# Side-chain replacements in a minibinder against a DUF126 domain protein

The surface covered by the binder was a largely hydrophobic helical patch on a DUF126 domain-containing protein from a Chloroflexota bacterium. Charged side chains, a short strand and a stretch rich in serine and glycine bordered it. The binder was a 71-residue miniprotein with three helices.

Target sequence: MQLIQGHALISGNAQGDVIFTDEPLSFWGGYSAREGKIIDTHHALFGTNVAGKIFVLPSARGSSTGSGILLEAIRLGNAPAALILKRRDAILALGAIVGRELYDKILPIVIVSEKEFVKLHKAHFACLHMDGVIEYE

Starting binder sequence: MSKLSEKKRERVKEILRTILEMVKESEDPEERQLADVVESFLDDIDSSDKISLASIARQIRDKLREAFGER

Predicted complex (target, then binder):
Amino acid sequence: MQLIQGHALISGNAQGDVIFTDEPLSFWGGYSAREGKIIDTHHALFGTNVAGKIFVLPSARGSSTGSGILLEAIRLGNAPAALILKRRDAILALGAIVGRELYDKILPIVIVSEKEFVKLHKAHFACLHMDGVIEYE
Amino acid sequence: MSKLSEKKRERVKEILRTILEMVKESEDPEERQLADVVESFLDDIDSSDKISLASIARQIRDKLREAFGER
């Protein structure tokens, strides 16, 4: 078990299998809220189900519409268990807050440095803590 | 309002202030639009203890759908 100290943009506990990509994702058009899957045919993770997983990616792409899709995924129970990002994302964070308040479902968002992000490339399982600590193996 | 409920409101306000700081002077016009939305919701939370966080969250959801739901 290894440790990373991240910055908790949205605090919460979560754990699960890690899905890692170094390719940004447009949630609008690229994520299926109904299935919890990546549906962008040009994305490296096309067809991958990330519902209930610790999803590690550098950023969202096309940031303004991502919160609505993430929020719908939260409502349906098909969102990732958490997001680990290289860049802060206000739009995803707003969707997570709304999902917490409307549906009582917490979606932690933790921001990590490039050095820390690279360490997660080979991670298989992670536990996220309230203070932004990530335990992974 | 209980102590736990008040702590929850303050936590939501803190997060919304963080989001506001991130988008307020963004070079992205769409992020700047969110600044107005977030400011409005902080004002709503501050102006009435009787407005529930769920009601505010529904207003945010509706504004997000209105502003960005068809991209």

All structures and effects described here came from a prediction model, and real binding may differ.

In the starting complex, the binder's first helix lay along target I10 and the stretch from R88 to E101. Its second helix reached target S64 and I91, and its third rested mainly on target L94, V98 and L102. Every replacement below was made in the binder, and each round was compared with the parent sequence, the best design up to that point.

## Round 1: A57R

A57R, in the third helix, was inferior by the score. The alanine had sat against target V98, E101 and L102, whereas the arginine variant could not be placed on the target with confidence. A salt bridge to E101 might have seemed possible, but the site probably had too little room for so long a side chain. The parent sequence was kept.

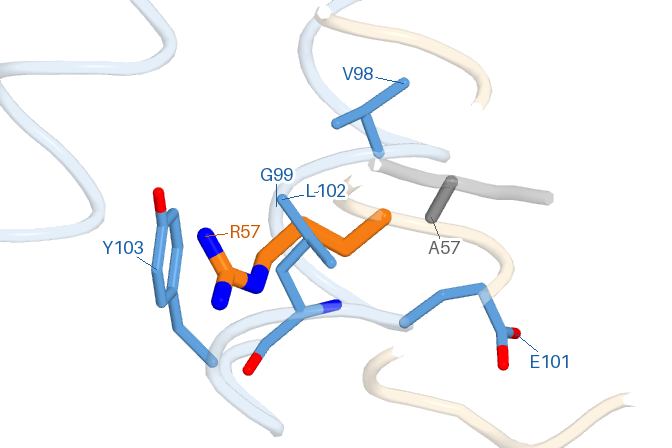
A57R near target V98, E101 and L102, with the variant laid onto the earlier design's pose; close-ups show the old side chain in gray, the new one in orange and target residues in blue. The close-ups each come from a single predicted structure, whose polar contacts are dashed; the text goes by what most predictions agree on, which may be fewer bonds.

## Round 2: V23A

With V23A in the first helix, predicted binding was improved. Valine and alanine both only grazed target A90, so the contact changes lay elsewhere. Binder M22 gained packing on target L9, and binder E31 settled against target I91, though also near the like charge of D89. The smaller residue may have let the helices seat differently. V23A was carried forward.

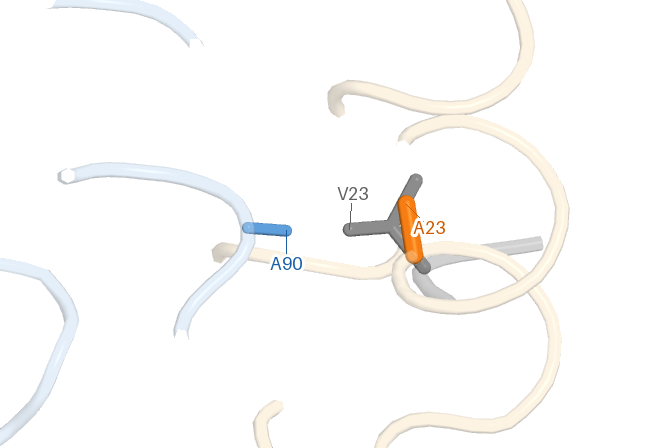
V23A beside target A90.

## Round 3: K8D and E30Q

The pair K8D and E30Q was predicted to bind more weakly. In the first helix, K8 had formed a salt bridge with target E101, and the short, acidic aspartate found no stable partner. In the second, E30 had hydrogen-bonded to target S64, while glutamine only brushed S63 and S64. Binder D28 gained a contact with target S63. Either loss could have mattered, and neither replacement was kept.

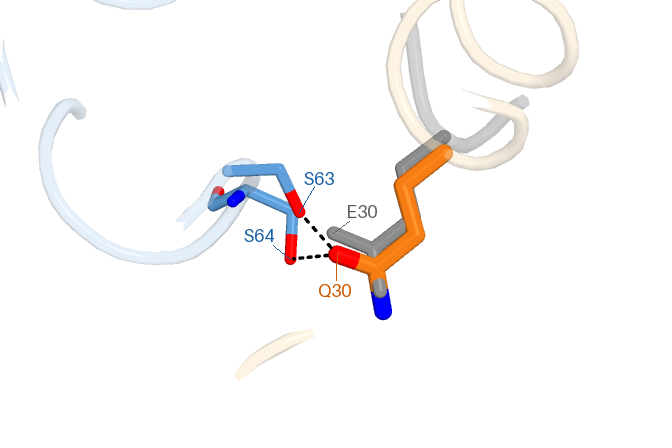
E30Q near target S63 and S64.

## Round 4: E21Q

E21Q left predicted binding essentially unchanged. Neither side chain at this first-helix position held a lasting contact with the target, which probably explained why the charge mattered little in this parent sequence. Around target S64, binder E30 gained a hydrogen bond to the backbone and binder F68 lost its packing. Glutamate stayed.

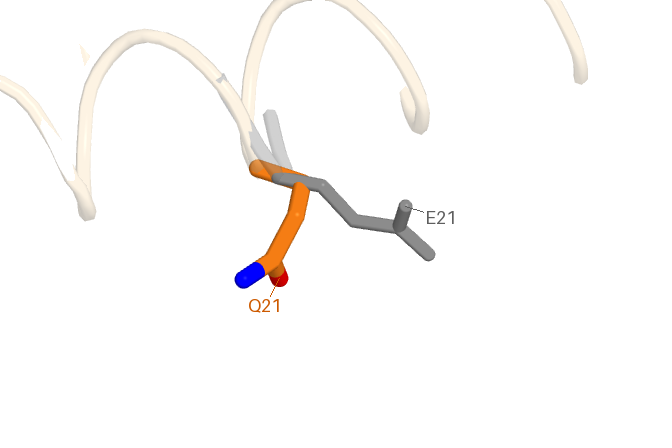
E21Q, with no target residue close enough to be drawn.

## Round 5: E30H and E31Q

Together, E30H and E31Q in the second helix gave a design expected to be a stronger binder. Histidine traded the hydrogen bond from E30 to target S64 for packing on G62 and S63. E31 had hydrogen-bonded to target S63 but lay close to the acidic D89. Glutamine instead made hydrogen bonds to D89 and the backbone of A90, while still resting on I91.

Turning a likely repulsion into a hydrogen bond was a plausible source of the gain, although the two replacements were not tested apart. Binder I19, M22 and F68 lost contacts with target L94, D89 and S64, respectively. Both replacements entered the parent sequence.

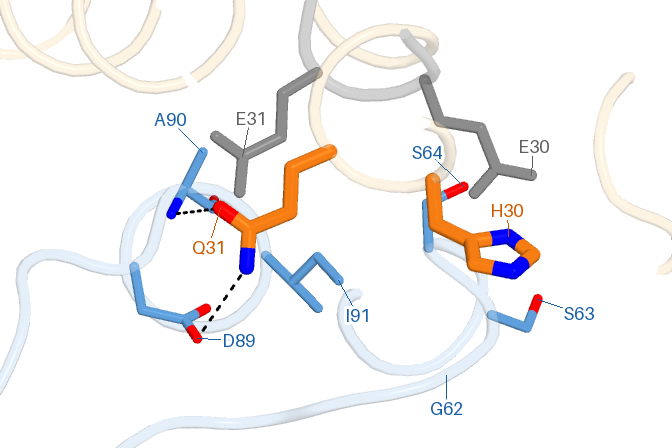
E30H and E31Q with target G62, S63, S64, D89, A90 and I91.

## Round 6: R61V

The predicted effect of R61V was negative. From the third helix, arginine had lain against both target L71 and L102, but valine reached only L71. The long aliphatic stem of arginine can serve as a hydrophobic surface, and valine was apparently too short to span the two leucines. R61 was retained.

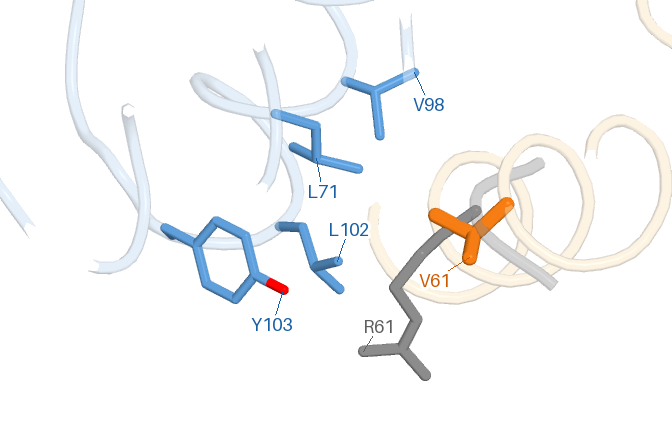
R61V among target L71, V98, L102 and Y103.

## Round 7: L16K and D28S

Combining L16K with D28S made the design far inferior by the score, and the model found no reliable binding arrangement. L16, in the first helix, had lightly touched target L94 and I97, while the loop residue D28 had no persistent target contact. A charge beside that hydrophobic patch could have been costly, but an altered loop could not be excluded. Both were discarded.

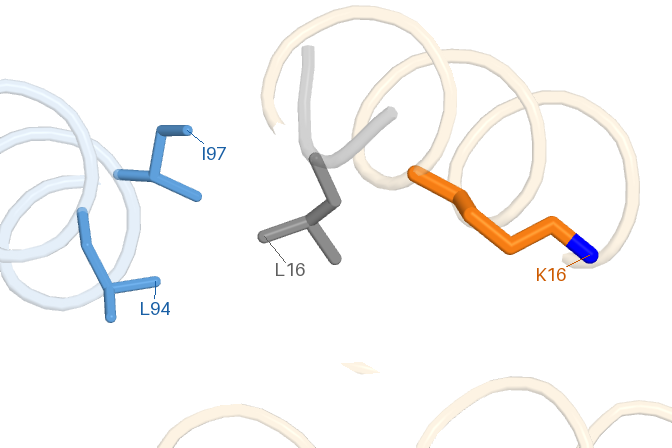
L16K near target L94 and I97.

## Round 8: I19S and L53Y

Predicted binding was greatly reduced by I19S with L53Y. I19, in the first helix, had covered target A90 and A93, and L53, in the third, had only skimmed E101. The variant had no dependable placement on the target. A small polar serine would be a poor cover for two alanines, though the bulky tyrosine might also have contributed. The parent sequence stood.

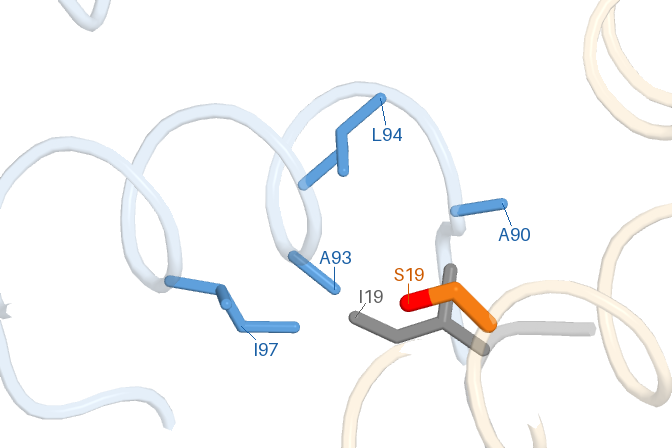
I19S facing target A90, A93, L94 and I97.

## Round 9: E70N

E70N, in the loop at the binder's C-terminal end, scored about level with the parent sequence. Glutamate had rested against target G68, and asparagine made no consistent contact. This peripheral interaction seemed to be worth little, and the replacement was not adopted.

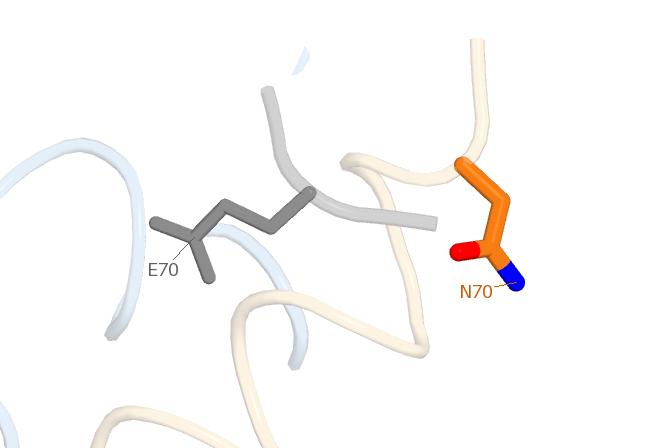
E70N, with the old binder laid onto the new pose and no target residue near enough to be drawn.

## Round 10: R65A

The predicted effect of R65A in the third helix was neutral. Arginine had made only glancing contact with target E72, and alanine lost even that. Binder L64 gained packing on target G68, and binder F68 on target G68 and I69, without a net benefit. The arginine appeared dispensable, but it remained in the parent sequence.

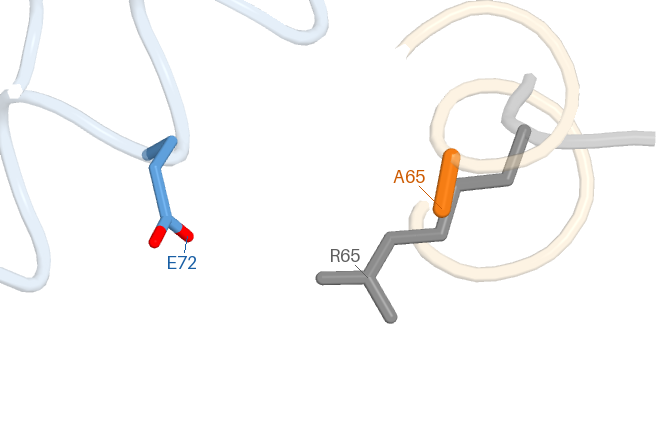
R65A near target E72.

## Round 11: I19H and A54G

The variant carrying I19H and A54G was expected to be a much weaker binder. I19 had lain on target A90 and A93, and A54 at the fringe of E101 and L102; afterwards the position of the binder was uncertain. A polar ring may have fitted badly over the alanines, and glycine may have loosened the third helix. The two effects could not be separated, and neither replacement was taken up.

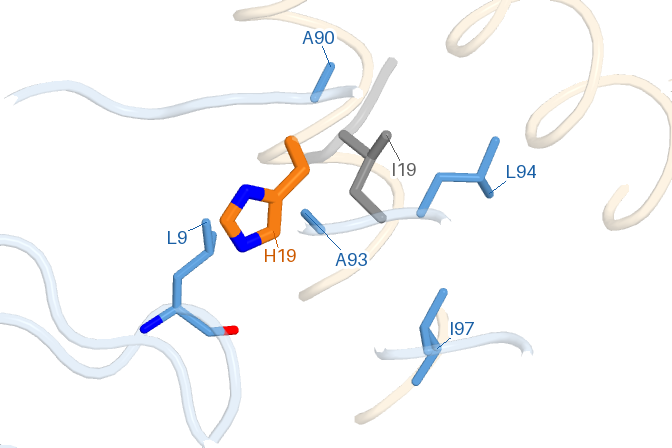
I19H near target L9, A90, A93, L94 and I97, with the variant laid onto the earlier design's pose.

## Round 12: M22A

M22A, in the first helix, was predicted to bind much more tightly. Methionine had touched target L9, R88 and A90, and alanine kept only R88. Its neighbours, however, moved into contact: binder T18 with target L9, and binder E21 with target R88. The methionine had probably acted as a spacer, holding this part of the helix away from the surface despite its own contacts. M22A became part of the parent sequence.

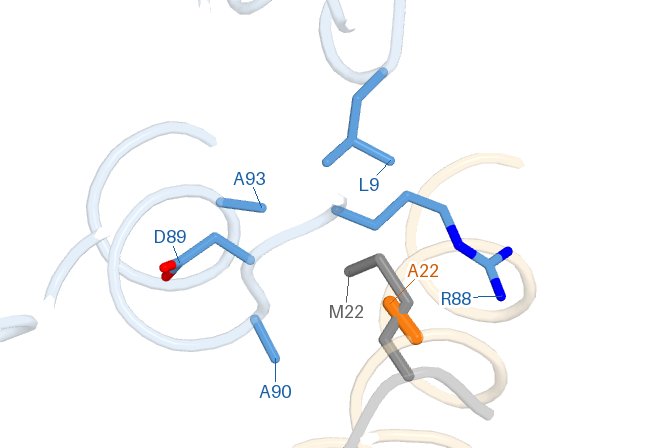
M22A with target L9, R88, D89, A90 and A93.

## Round 13: I56M

I56M in the third helix sharply reduced predicted binding. Neither residue made steady contact with the target, so direct interactions did not explain the result. Nearby, binder A57 lost target E101, binder L64 shifted from target L94 to G68, and binder I60 gained L94. A change in the binder's own packing may have displaced the helix. Isoleucine was kept.

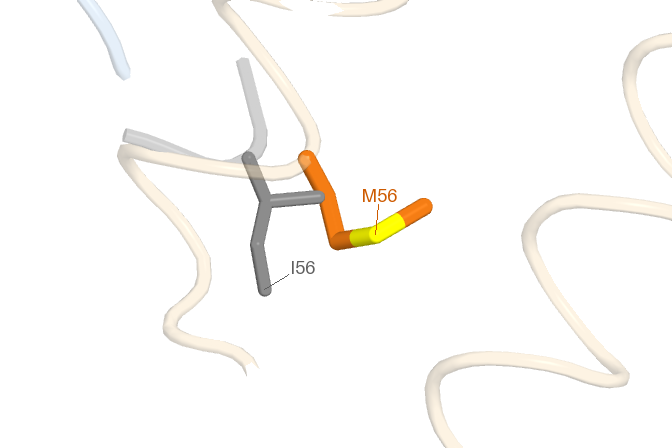
I56M, with no target residue within drawing distance.

## Round 14: I19V

I19V was expected to be a weaker binder than the parent sequence. Isoleucine had reached target A90, A93 and I97, while valine, one carbon smaller, kept the alanines but lost I97. Binder E21 also came off target R88. New contacts from binder Q33, F41 and L53 to target S64, L94 and E101, respectively, did not compensate. Together with the serine and histidine variants, this suggested a need for a hydrophobic side chain of sufficient reach, and I19 stayed.

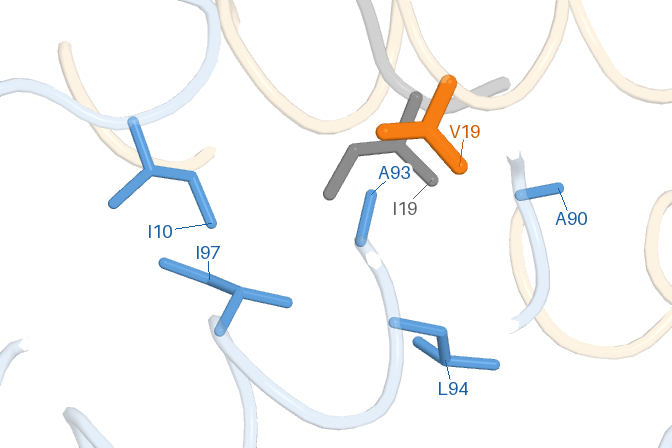
I19V facing target I10, A90, A93, L94 and I97.

## Round 15: A57R

Made in the current parent sequence, A57R was far inferior by the score. Alanine had fitted against target E101 and L102, and with arginine the model again failed to settle on a complex. The gains elsewhere had evidently not made room at this position, so alanine was retained.

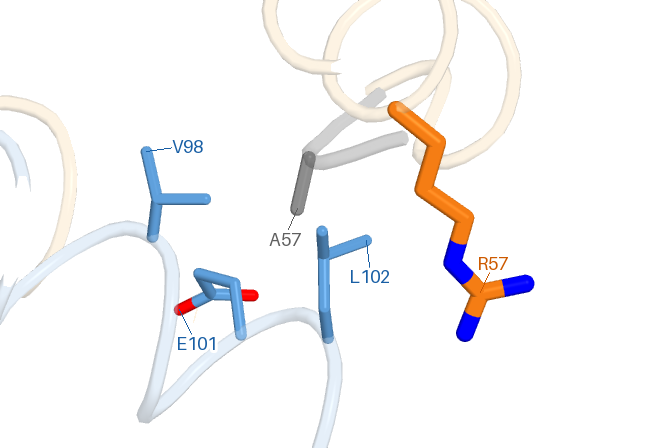
A57R beside target V98, E101 and L102.

## Round 16: F41Y

Predicted binding was about the same with F41Y in the second helix. Phenylalanine had only brushed target L94, I97 and V98, whereas tyrosine pressed against L94 and V98, and binder Q33 gained contact with target S64. The cost of placing a hydroxyl among hydrophobic residues may have offset the closer packing. The replacement was not carried forward.

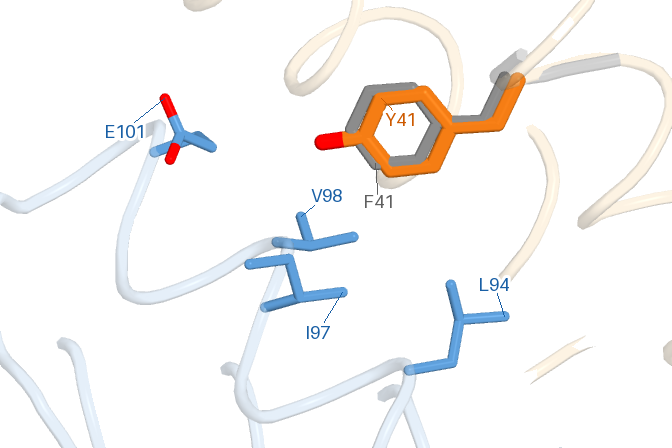
F41Y near target L94, I97, V98 and E101.

## Round 17: I60L

I60L had a strongly negative predicted effect. Isoleucine had rested on target V98 from the third helix, and the leucine variant could not be docked convincingly. The two residues have the same size and similar hydrophobicity but branch at different carbons, so shape probably mattered, either against the target or within the binder. I60 remained.

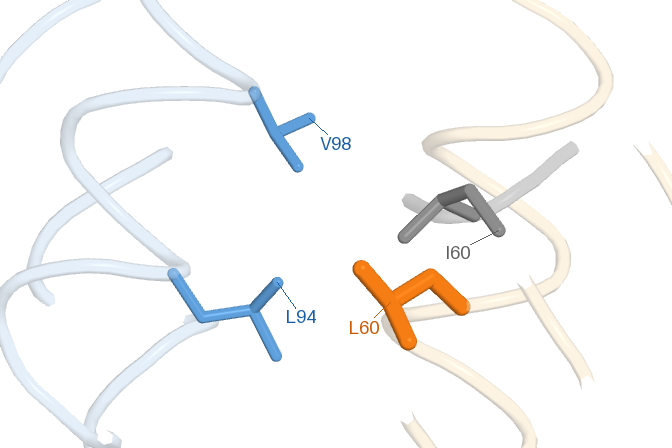
I60L beside target L94 and V98.

## Round 18: L53V and A57R

With L53V and A57R together in the third helix, the design was predicted to bind far more weakly. L53 had been at the edge of target E101, and A57 against E101 and L102; the variant yielded no trustworthy complex. A57R alone had done the same to this parent sequence, so the valine offered no rescue and its own effect stayed unknown. Both were dropped.

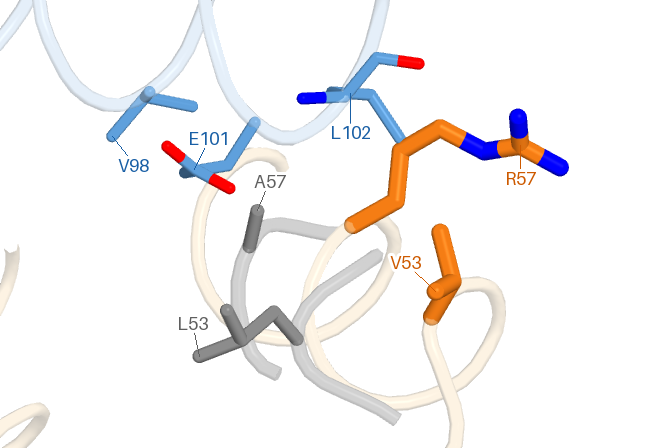
L53V and A57R near target V98, E101 and L102, with the variant laid onto the earlier design's pose.

## Round 19: V12L and E70N

V12L with E70N made no appreciable difference to predicted binding. In the first helix, leucine kept the valine's contact with target E101 and added I97, but binder A57 lost its contact with E101. Neither residue at binder position 70 engaged the target steadily. The gained and lost packing may have balanced, and the parent sequence was left as it was.

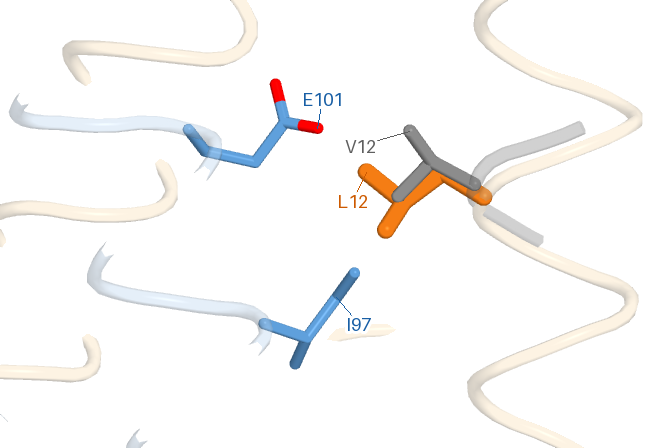
V12L beside target I97 and E101.

## The resulting design

The best design came from round 12 and carried M22A, V23A, E30H and E31Q. It was far superior to the starting binder by the score, and its interface was predicted with confidence.

Final binder sequence: MSKLSEKKRERVKEILRTILEAAKESEDPHQRQLADVVESFLDDIDSSDKISLASIARQIRDKLREAFGER

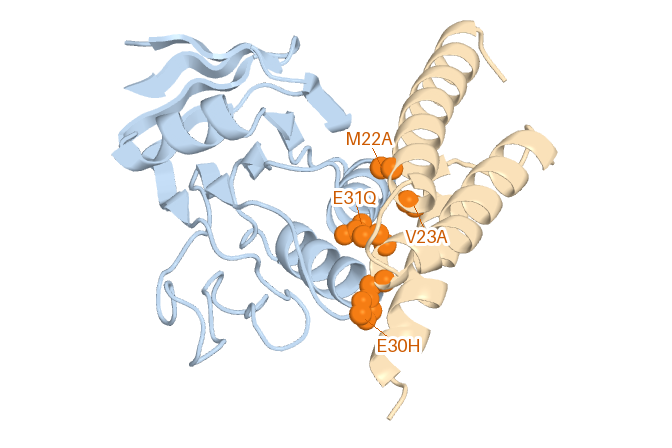
The whole final complex, with the target in pale blue, the binder in pale orange and the side chains that differ from the start as orange spheres.

## What the predictions favored on this target

The centre of the site called for closely fitted hydrophobic side chains. In the final model, binder I15 and I19 covered target I97, with I19 also on A90 and A93. Binder L34, V38 and L64 surrounded target L94, and binder I60 met V98. The predictions favored isoleucine at binder positions 19 and 60, and also at 56, which had no steady target contact. Even conservative replacements at these three positions were costly.

Where the helices approached the target closely, small residues were favored: alanine at binder positions 22 and 23, near target R88 and A90, and at 57, against E101 and L102. Binder position 61 instead favored a long side chain, with arginine spanning target L71 and L102 and hydrogen-bonding to Y103.

At the rim, the favored design paired binder K8 with target E101, and binder E21 and E25 with target R88, although these salt bridges were not tested individually in it. Binder H30 lay on target G62 and S63, and the neutral Q31 hydrogen-bonded to target D89 and the backbone of A90 and I91. Extra packing from binder positions 12 and 41 brought no evident gain, and positions 65 and 70 were tolerant of the replacements tried.

The predictions argued against bulk at binder positions 22 and 57 and against shortening 19 or 61. Less firmly, since the evidence came from paired replacements, they also argued against an acid facing target D89 and against polar or charged side chains on the hydrophobic centre.